The target was the cyanophage baseplate Pam3 plug gp18 domain-containing protein.

Target sequence: MAYNITVPDDENSVQTVTLGGTTFRLGLKYKARTQRWYLSLYDNDDNPLLTEKKLVDGQSITGLWDIEGMFGEIFCERSYGTDIYPSRDTLGIDKPFNLVYYTAEEMSWILRL

Starting nanobody sequence: AVQLQASGGGFVQPGGSLRLSCAASGFTIDDYAMGWFRQAPGKEREFVSAIYTNINLKYYADSVKGRFTISRDNSKNTVYLQMNSLRAEDTATYYCAAGRGPGPRREEIYDYWGQGTQVTVSS

This is the structural model for those sequences.
């Protein structure tokens, strides 16, 4: 099942998420200087697994990394509009850009084509 | 057998409304992205709208945002496209499709396609 990840209304946040049965700590940071959002991922001991990956429409944030226990992938996806980067106020549930976790089963669906 | 039956097309004047339906059989829509695409003669097929039914996440082409609304009725295993404020450029064959995976605006995630229903907007 696809899962829509909550985005706090904060320029810098860390939250606990459970993805594919494994718990991670997920950091989101908006850098005003670059006008971009970045995602970091940590294990339960706060060891970094992924550091400050820029959010871009349609790109897998986690797809180039072998993250133990994460069998799916996180995407930043635009539901409408024409921008390729989320702005400070356009990322989150009910906003144009969403963070969506796709399970391993959902990712394998594409390969059946 | 998996089938998608699109219906509800017809002839309508500019500014009018139509409601398209896509009835699914052979699977339940609960775990799928359900999408609408359209193709006018001589043009490539283009994305219109999609919904991930389990999280109610809705996608719209920029040209239809604010005029079209996608919705679902899981009890009837059906998705709908309410089309308001129709324009001549909305004239096309509308196809519904079902798939899974990232990027429901892209045709590549859709394995199952209906035969389509014609929408004609003309005075």
């Amino acid at each position: 099942m696809a899962y829509n990840i909550t985005v706090p209304d904060d320029e810098n946040s860390v939250q606990t998420v459970t993805l594919g049965g494994t718990t991670f700590r997920l950091g989101l940071k908006y850098k005003a200087r670059t006008q971009r959002w970045y995602l970091s991922l940590y294990d339960n001991d706060d060891n970094p697994l992924l550091t400050e990956k820029k959010l871009v429409d349609g790109q897998s944030i986690t797809g180039l990394w072998d993250i133990e226990g994460m069998f799916g992938e996180i995407f930043c996806e635009r539901s409408y509009g024409t921008d390729i980067y989320p702005s400070r106020d356009t990322l989150g549930i009910d906003k144009p850009f969403n963070l969506v976790y796709y399970t391993a089963e959902e990712m394998s669906w594409i390969l059946r084509l | 057998a998996v089938q998608l039956q699109a219906s509800g097309g017809g002839f309508v004047q500019p500014g009018g409304s139509l409601r398209l339906s896509c009835a699914a059989s052979g699977f339940t829509i609960d775990d799928y992205a359900m999408g609408w695409f359209r193709q006018a003669p001589g043009k490539e097929r283009e994305f219109v709208s999609a919904i991930y039914t389990n999280i109610n996440l809705k996608y719209y082409a920029d040209s239809v945002k604010g005029r079209f609304t996608i919705s679902r009725d899981n009890s009837k295993n059906t998705v709908y496209l309410q089309m308001n404020s129709l324009r001549a450029e909305d004239t096309a064959t509308y196809y519904c499709a079902a798939g899974r995976g990232p990027g429901p605006r892209r045709e590549e995630i859709y394995d199952y396609w209906g035969q389509g229903t014609q929408v004609t907007v003309s005075s």

All structures and binding outcomes here were computed, so they describe how good an interface was predicted to be, and none was checked by experiment.

The first design changed the binder's CDR3 with G101→N, and predicted binding was greatly reduced. G101 had sat at the edge of contact with target Y102, E106 and I110. The variant could not be placed reliably on the target, so its contacts were unknown. The site may have had no room for a side chain, or the loop may have needed glycine's backbone freedom. The starting sequence remained the working design.

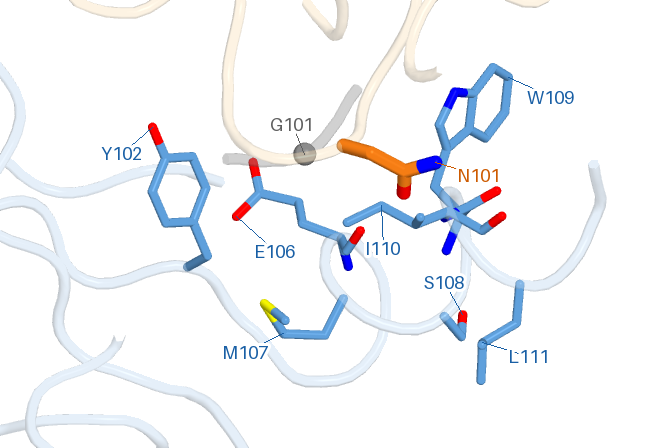
G101→N laid onto the starting pose near target Y102, E106 and I110, with the old residue gray, the new one orange and target residues blue. Each close-up shows one of several predicted models, with close polar atoms joined by dashes; a bond that most other predictions lack is treated as absent in the text.

D111→R, further along CDR3, greatly improved predicted binding. Both side chains lay against target W109, while elsewhere binder Y52 gained a hydrogen bond to target E106 and binder R100 came to rest against the same glutamate. The new arginine was close to the like charge of target R112, so simple charge pairing did not explain the result. Its long side chain may have suited the tryptophan's broad ring better than a short acid did. This became the working design.

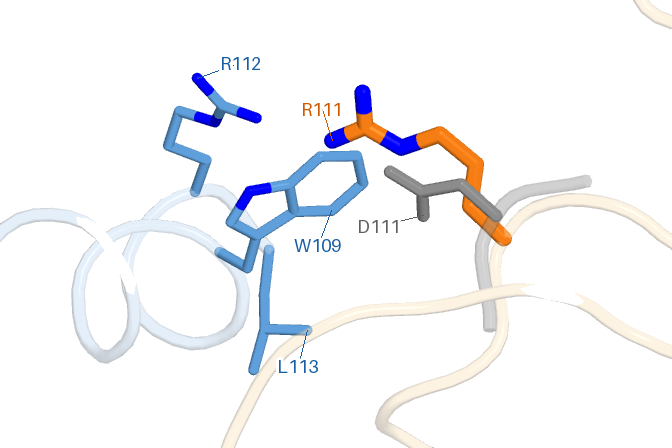
D111→R beside target W109, R112 and L113.

The next design combined Y52→Q in CDR2 with R100→F and G103→L in CDR3. Predicted binding was improved. Q52 gave up the tyrosine's contacts with target A2 and E106 but formed a hydrogen bond to target Y102. F100 lost the salt bridge to target E105, lying instead along the target's helical E105, E106 and W109, with a backbone hydrogen bond to W109. L103 kept the glycine's backbone hydrogen bond to target E77 and added packing against target G58, F75 and E77. No single mutation could be credited, and all three were carried forward.

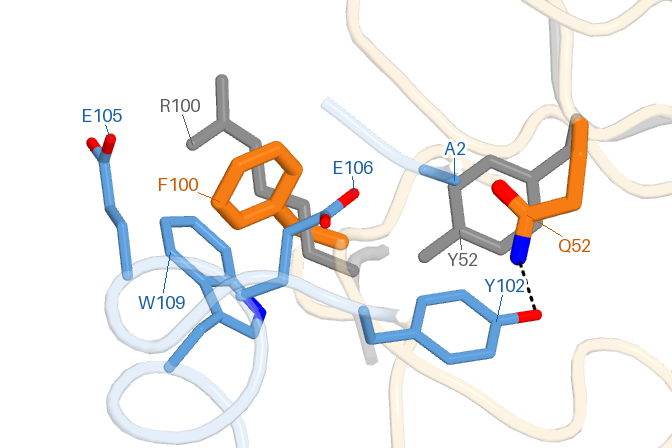
R100→F and Y52→Q with target A2, Y102, E105, E106 and W109.

With K58→P in CDR2 and F100→I and I109→L in CDR3, predicted binding was essentially unchanged. Binder position 58 only grazed target S79 as either residue. I100 still met target E106 and W109 but no longer E105, and L109 drew back from target I110. Both CDR3 positions lost their backbone hydrogen bonds to target W109, and the contacts did not reveal why this cost so little. None of the mutations was kept.

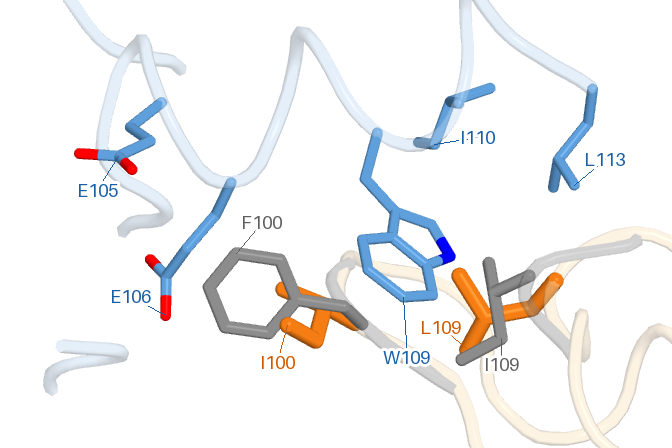
F100→I and I109→L near target E105, E106, W109 and I110.

L103→Y in CDR3 left predicted binding about the same. The tyrosine retained the contacts with target G58 and E77, added a hydrogen bond to target D57 and made another, through its backbone, to target Y102. Binder R106 also engaged target G58. Packing against target F75 was lost, however, which may have offset the polar gains. The working design kept L103.

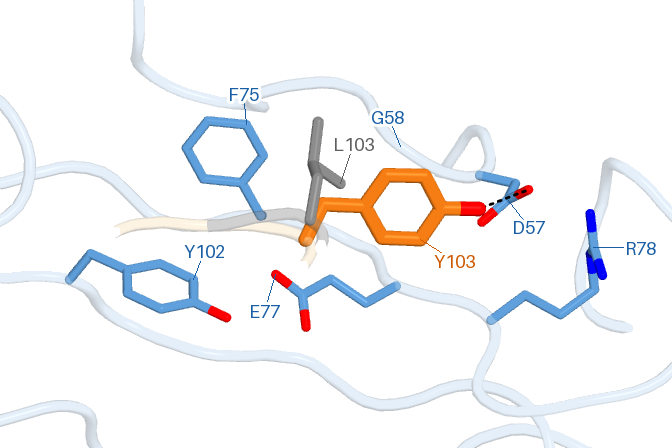
L103→Y among target D57, G58, F75, E77 and Y102.

A33→V in CDR1, together with F100→I and L103→F in CDR3, reduced predicted binding. Binder position 33 had no lasting contact with the target before or after. I100 again lacked the contact with target E105 and the backbone hydrogen bond to target W109, whereas F103 kept the leucine's contacts and extended to target Q59. Nearby, binder P102 slipped off target M107, although binder Y32 and I55 picked up target W109 and N4, respectively. The loss could not be assigned to one mutation, and the design was set aside.

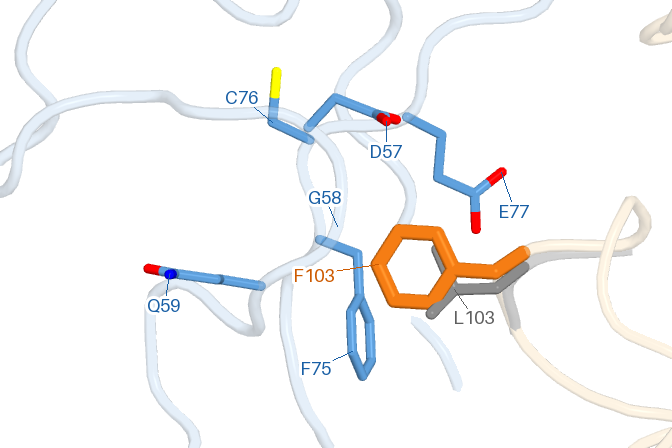
L103→F with target G58, Q59, F75 and E77.

After P104→W in CDR3, predicted binding was sharply reduced. The proline had only skirted target E77 and Y102. The tryptophan reached target R78 and S79, but its binder neighbour L103 lost its packing against target F75 and E77, along with the backbone hydrogen bond to E77. Proline restricts the backbone, so it may have held L103 in place, or the bulky replacement may have pushed the loop away. P104 was retained.

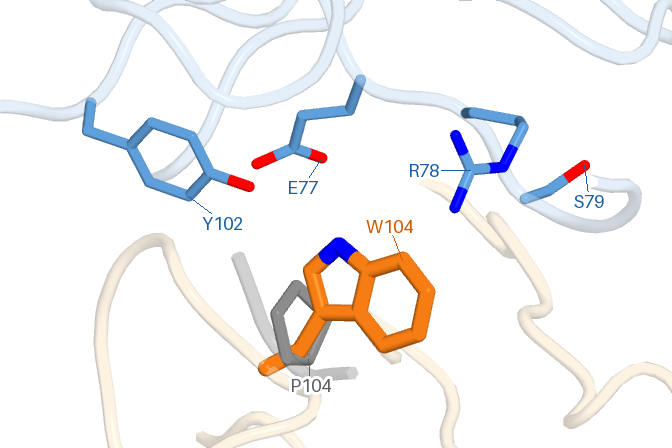
P104→W near target E77, R78, S79 and Y102.

F100→R returned this CDR3 position to its starting residue, and predicted binding was improved. The arginine re-formed the salt bridge to target E105 while staying against target W109. Binder Y32 and Y112 also closed in on that tryptophan, and binder I55 reached target V100. Arginine probably suited this helix because it offered both a charged tip for the glutamate and a long stem for the ring. The result also suggested that the earlier three-mutation gain had come from Y52→Q, G103→L or both. The working design now carried Q52, L103 and R111, with R100 restored.

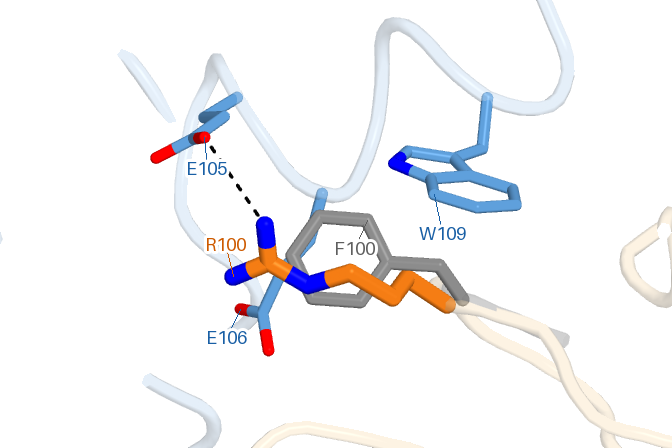
F100→R beside target E105, E106 and W109.

Y59→F removed a hydroxyl from CDR2 and left predicted binding essentially unchanged. The hydrogen bond to target E77 disappeared, but the ring still lay against target E77 and S79 and now met target R78 as well. Aromatic packing therefore seemed to matter more here than the hydrogen bond. The mutation was not adopted.

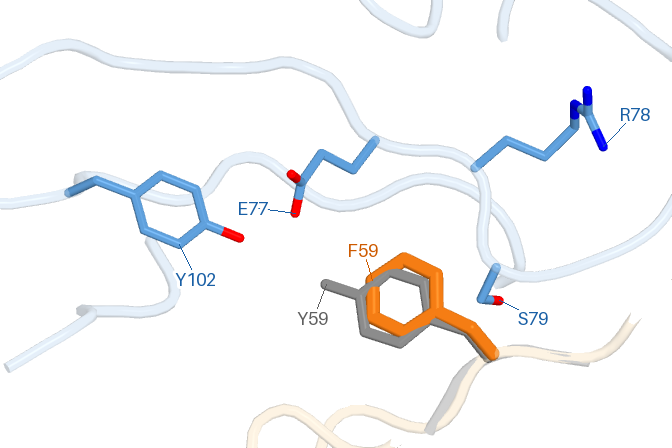
Y59→F with target E77, R78, S79 and Y102.

The design with R100→P in CDR3 showed reduced predicted binding. Proline still touched target W109 but could not form the salt bridge to target E105. Binder Y32 also lost target W109, while binder R106 gained a hydrogen bond to the backbone of target G58. As with phenylalanine, the comparison pointed to the value of the charge pair, though proline might also have strained the loop. R100 stayed.

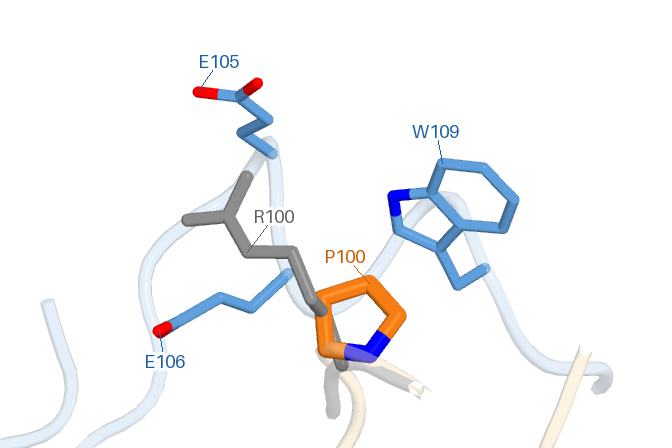
R100→P near target E105, E106 and W109.

In CDR1, D30→Y made no appreciable difference to predicted binding. The aspartate had scarcely reached target M1, whereas the tyrosine packed against it. Elsewhere, binder I55 lost target V100. Extra contact with a chain terminus, which is often mobile, may have been worth little, and the working design stayed as it was.

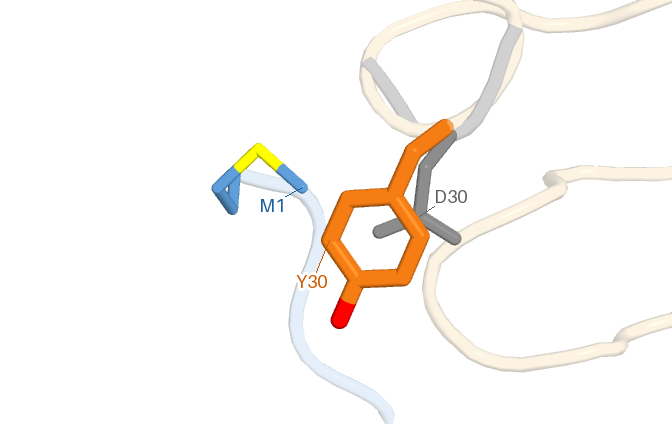
D30→Y beside target M1.

P102→M, R106→N and Y112→T were made together in CDR3, and predicted binding was reduced. M102 met the same hydrophobic patch as the proline, formed by target F75, Y102, M107 and I110. N106 lost a marginal contact with target G58, and T112 no longer reached target W109. Binder Y32, Q52 and I55 also lost their packing against target W109, Y102 and V100, respectively. Thinner cover around the tryptophan was one plausible cause, but the mutations were not separated. All were discarded.

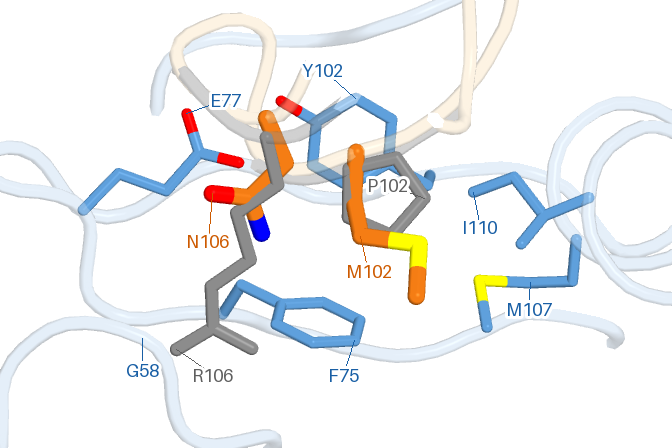
P102→M and R106→N with target G58, F75, Y102, M107 and I110.

P102→V, on its own, greatly reduced predicted binding. Valine still contacted target F75, Y102 and I110 but missed M107, and binder Q52 stopped packing against target Y102. These were modest contact changes for so large a drop, which suggested that the proline ring shaped CDR3 as well as filling the patch. Hydrophobic character alone did not appear to be enough, and P102 was kept.

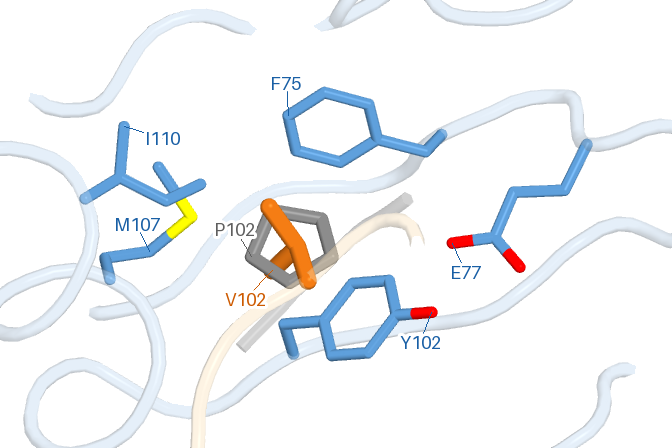
P102→V among target F75, Y102, M107 and I110.

Another CDR3 design carried P104→S, R106→Y and R111→E. Its predicted binding was much reduced. S104 had only slight contact with target E77, and Y106 had no steady partner. E111 remained against target W109 and formed a salt bridge with target R112, but lost the hydrogen bond that the arginine had made to the W109 backbone. Binder Y32 and Y112 both left that tryptophan, and binder L103 traded packing against target E77 for target I110. The outcome agreed with the earlier preference for arginine over an acid at binder position 111, although losing P104 could also have been responsible. The design was dropped.

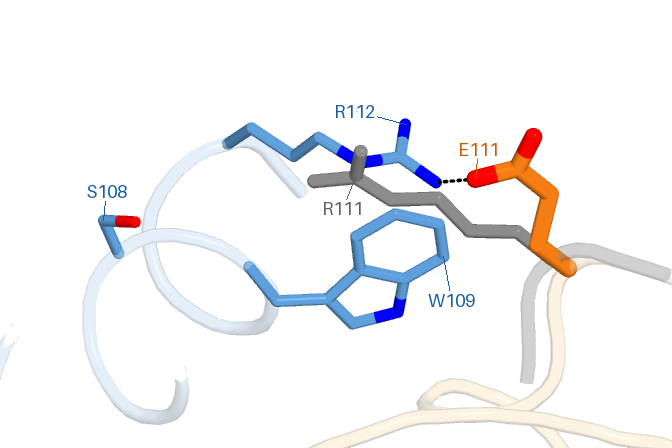
R111→E near target S108, W109 and R112.

With G99→R in CDR3, predicted binding was reduced. The arginine packed against target W109, which the glycine had hardly reached, and binder R100 added packing against target E105. In the binder framework, D62 lost target T82. These contacts did not clearly explain the decline; a large side chain may have crowded the base of the loop. The working design retained G99.

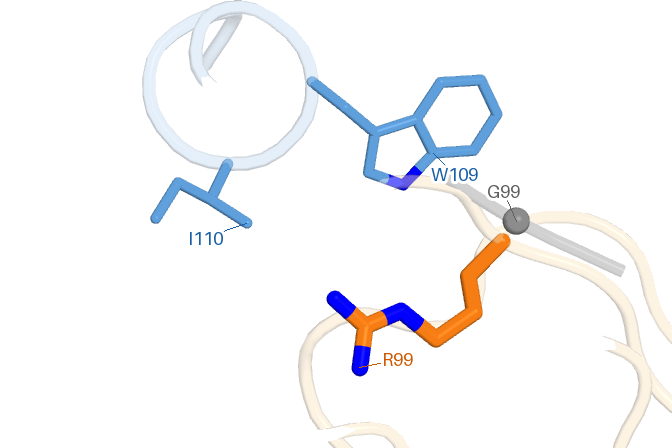
G99→R beside target W109 and I110.

R106→T, also in CDR3, left predicted binding effectively unchanged. The arginine had merely brushed target G58, and the threonine made no persistent contact, so this side chain appeared to contribute little. The mutation was not carried forward.

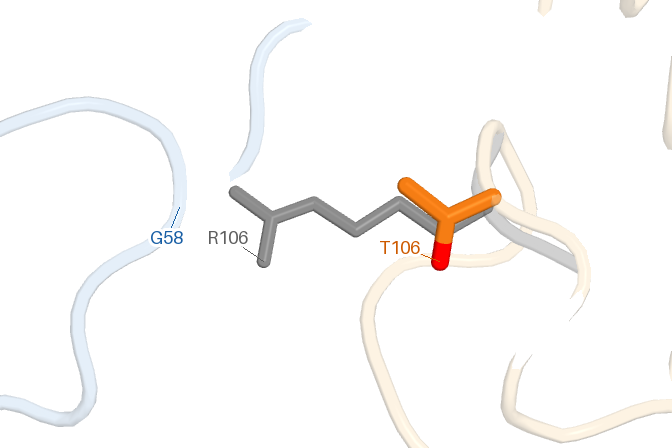
R106→T near target G58.

For K58→Q in CDR2, predicted binding stayed about the same. Both lysine and glutamine made only glancing contact with target S79, consistent with a peripheral position whose charge mattered little. K58 remained in the working design.

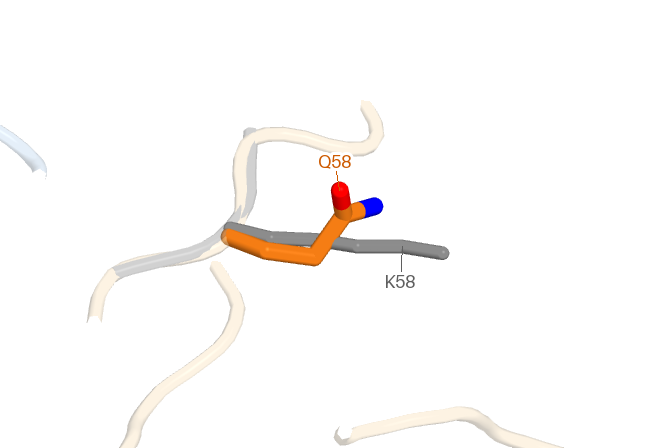
K58→Q, with no target residue close enough to be drawn.

D31→Y in CDR1, N54→Q in CDR2 and L103→F in CDR3 together reduced predicted binding. Y31 lost the aspartate's contact with target M1. Q54 preserved the packing against target M1 and the hydrogen bond to the backbone of target A2, and added a hydrogen bond to target E106. F103 again added target Q59 to the leucine's contacts. Both designs containing F103 had fared worse, but each carried other mutations and tyrosine had been tolerated there, so phenylalanine could not be singled out. None of the three was kept.

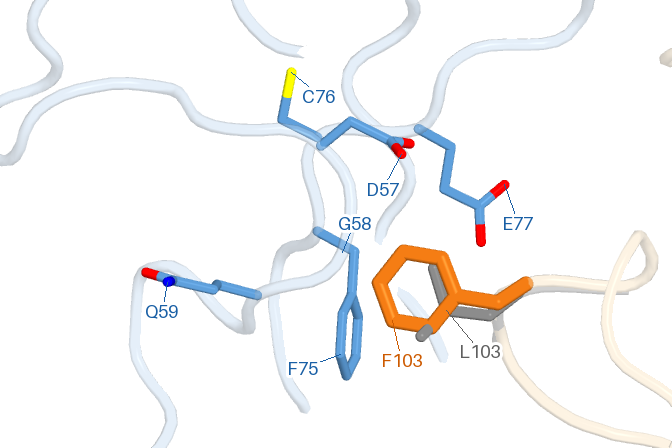
L103→F among target D57, G58, Q59, F75 and E77.

D30→N removed a negative charge from CDR1, and predicted binding was essentially unchanged. Like the aspartate, the asparagine was only just within reach of target M1. Taken with the tyrosine result, this suggested a tolerant position at the rim of the interface. D30 was left in place.

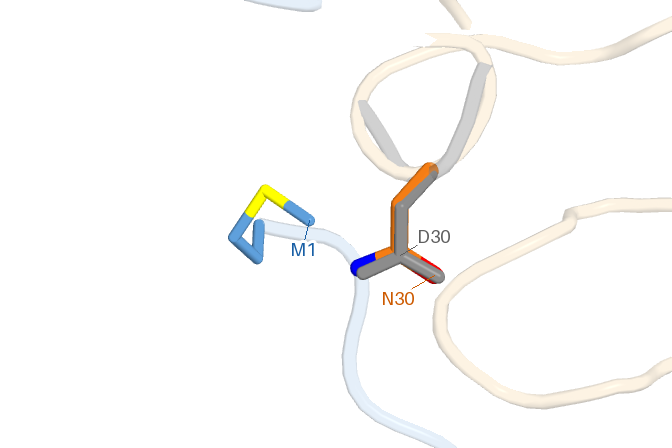
D30→N beside target M1.

The best design overall was the working design reached with F100→R. It differed from the start by Y52→Q, G103→L and D111→R, and its predicted binding was greatly improved, with a confidently modelled interface.

Final sequence: AVQLQASGGGFVQPGGSLRLSCAASGFTIDDYAMGWFRQAPGKEREFVSAIQTNINLKYYADSVKGRFTISRDNSKNTVYLQMNSLRAEDTATYYCAAGRGPLPRREEIYRYWGQGTQVTVSS

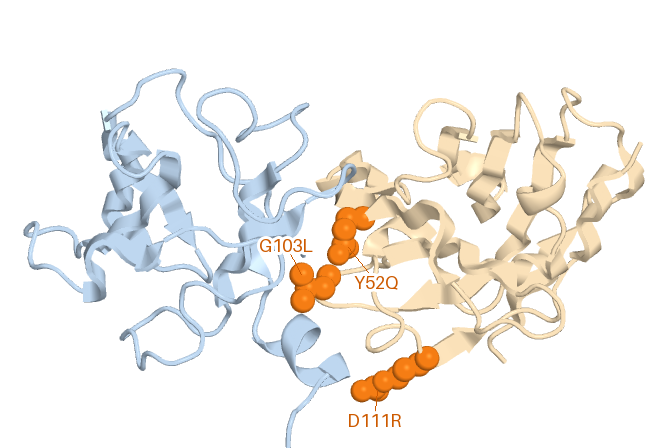
The whole final complex, with the target pale blue, the binder pale orange and the side chains from Y52→Q, G103→L and D111→R as orange spheres.

Against this target, the predictions favored a CDR3 that covered both the helix around target W109 and the adjoining strands. At the helix, they favored binder R100 pairing with target E105, and binder R111 lying against target W109 and hydrogen bonding to its backbone, with the binder's aromatic Y32 and Y112 also meeting that tryptophan. They favored binder P102 on the hydrophobic patch of target F75, Y102, M107 and I110. Leucine or tyrosine served at binder position 103, with a backbone hydrogen bond to target E77, though the benefit of L103 was never separated from that of Q52, which hydrogen bonded to target Y102.

Around this core, binder N54 and I55 lay along the target's N-terminus, binder Y60 paired its backbone with target S79, and either tyrosine or phenylalanine sufficed at binder position 59. Binder positions 30, 58 and 106 tolerated the single mutations tried. The predictions argued against adding side chains at binder G99 or G101, replacing P102 or P104, removing the charge of R100, or placing an acid at position 111, even one able to pair with target R112. They appeared to reward keeping the glycines and prolines that likely set the loop's shape more than simply adding contacts.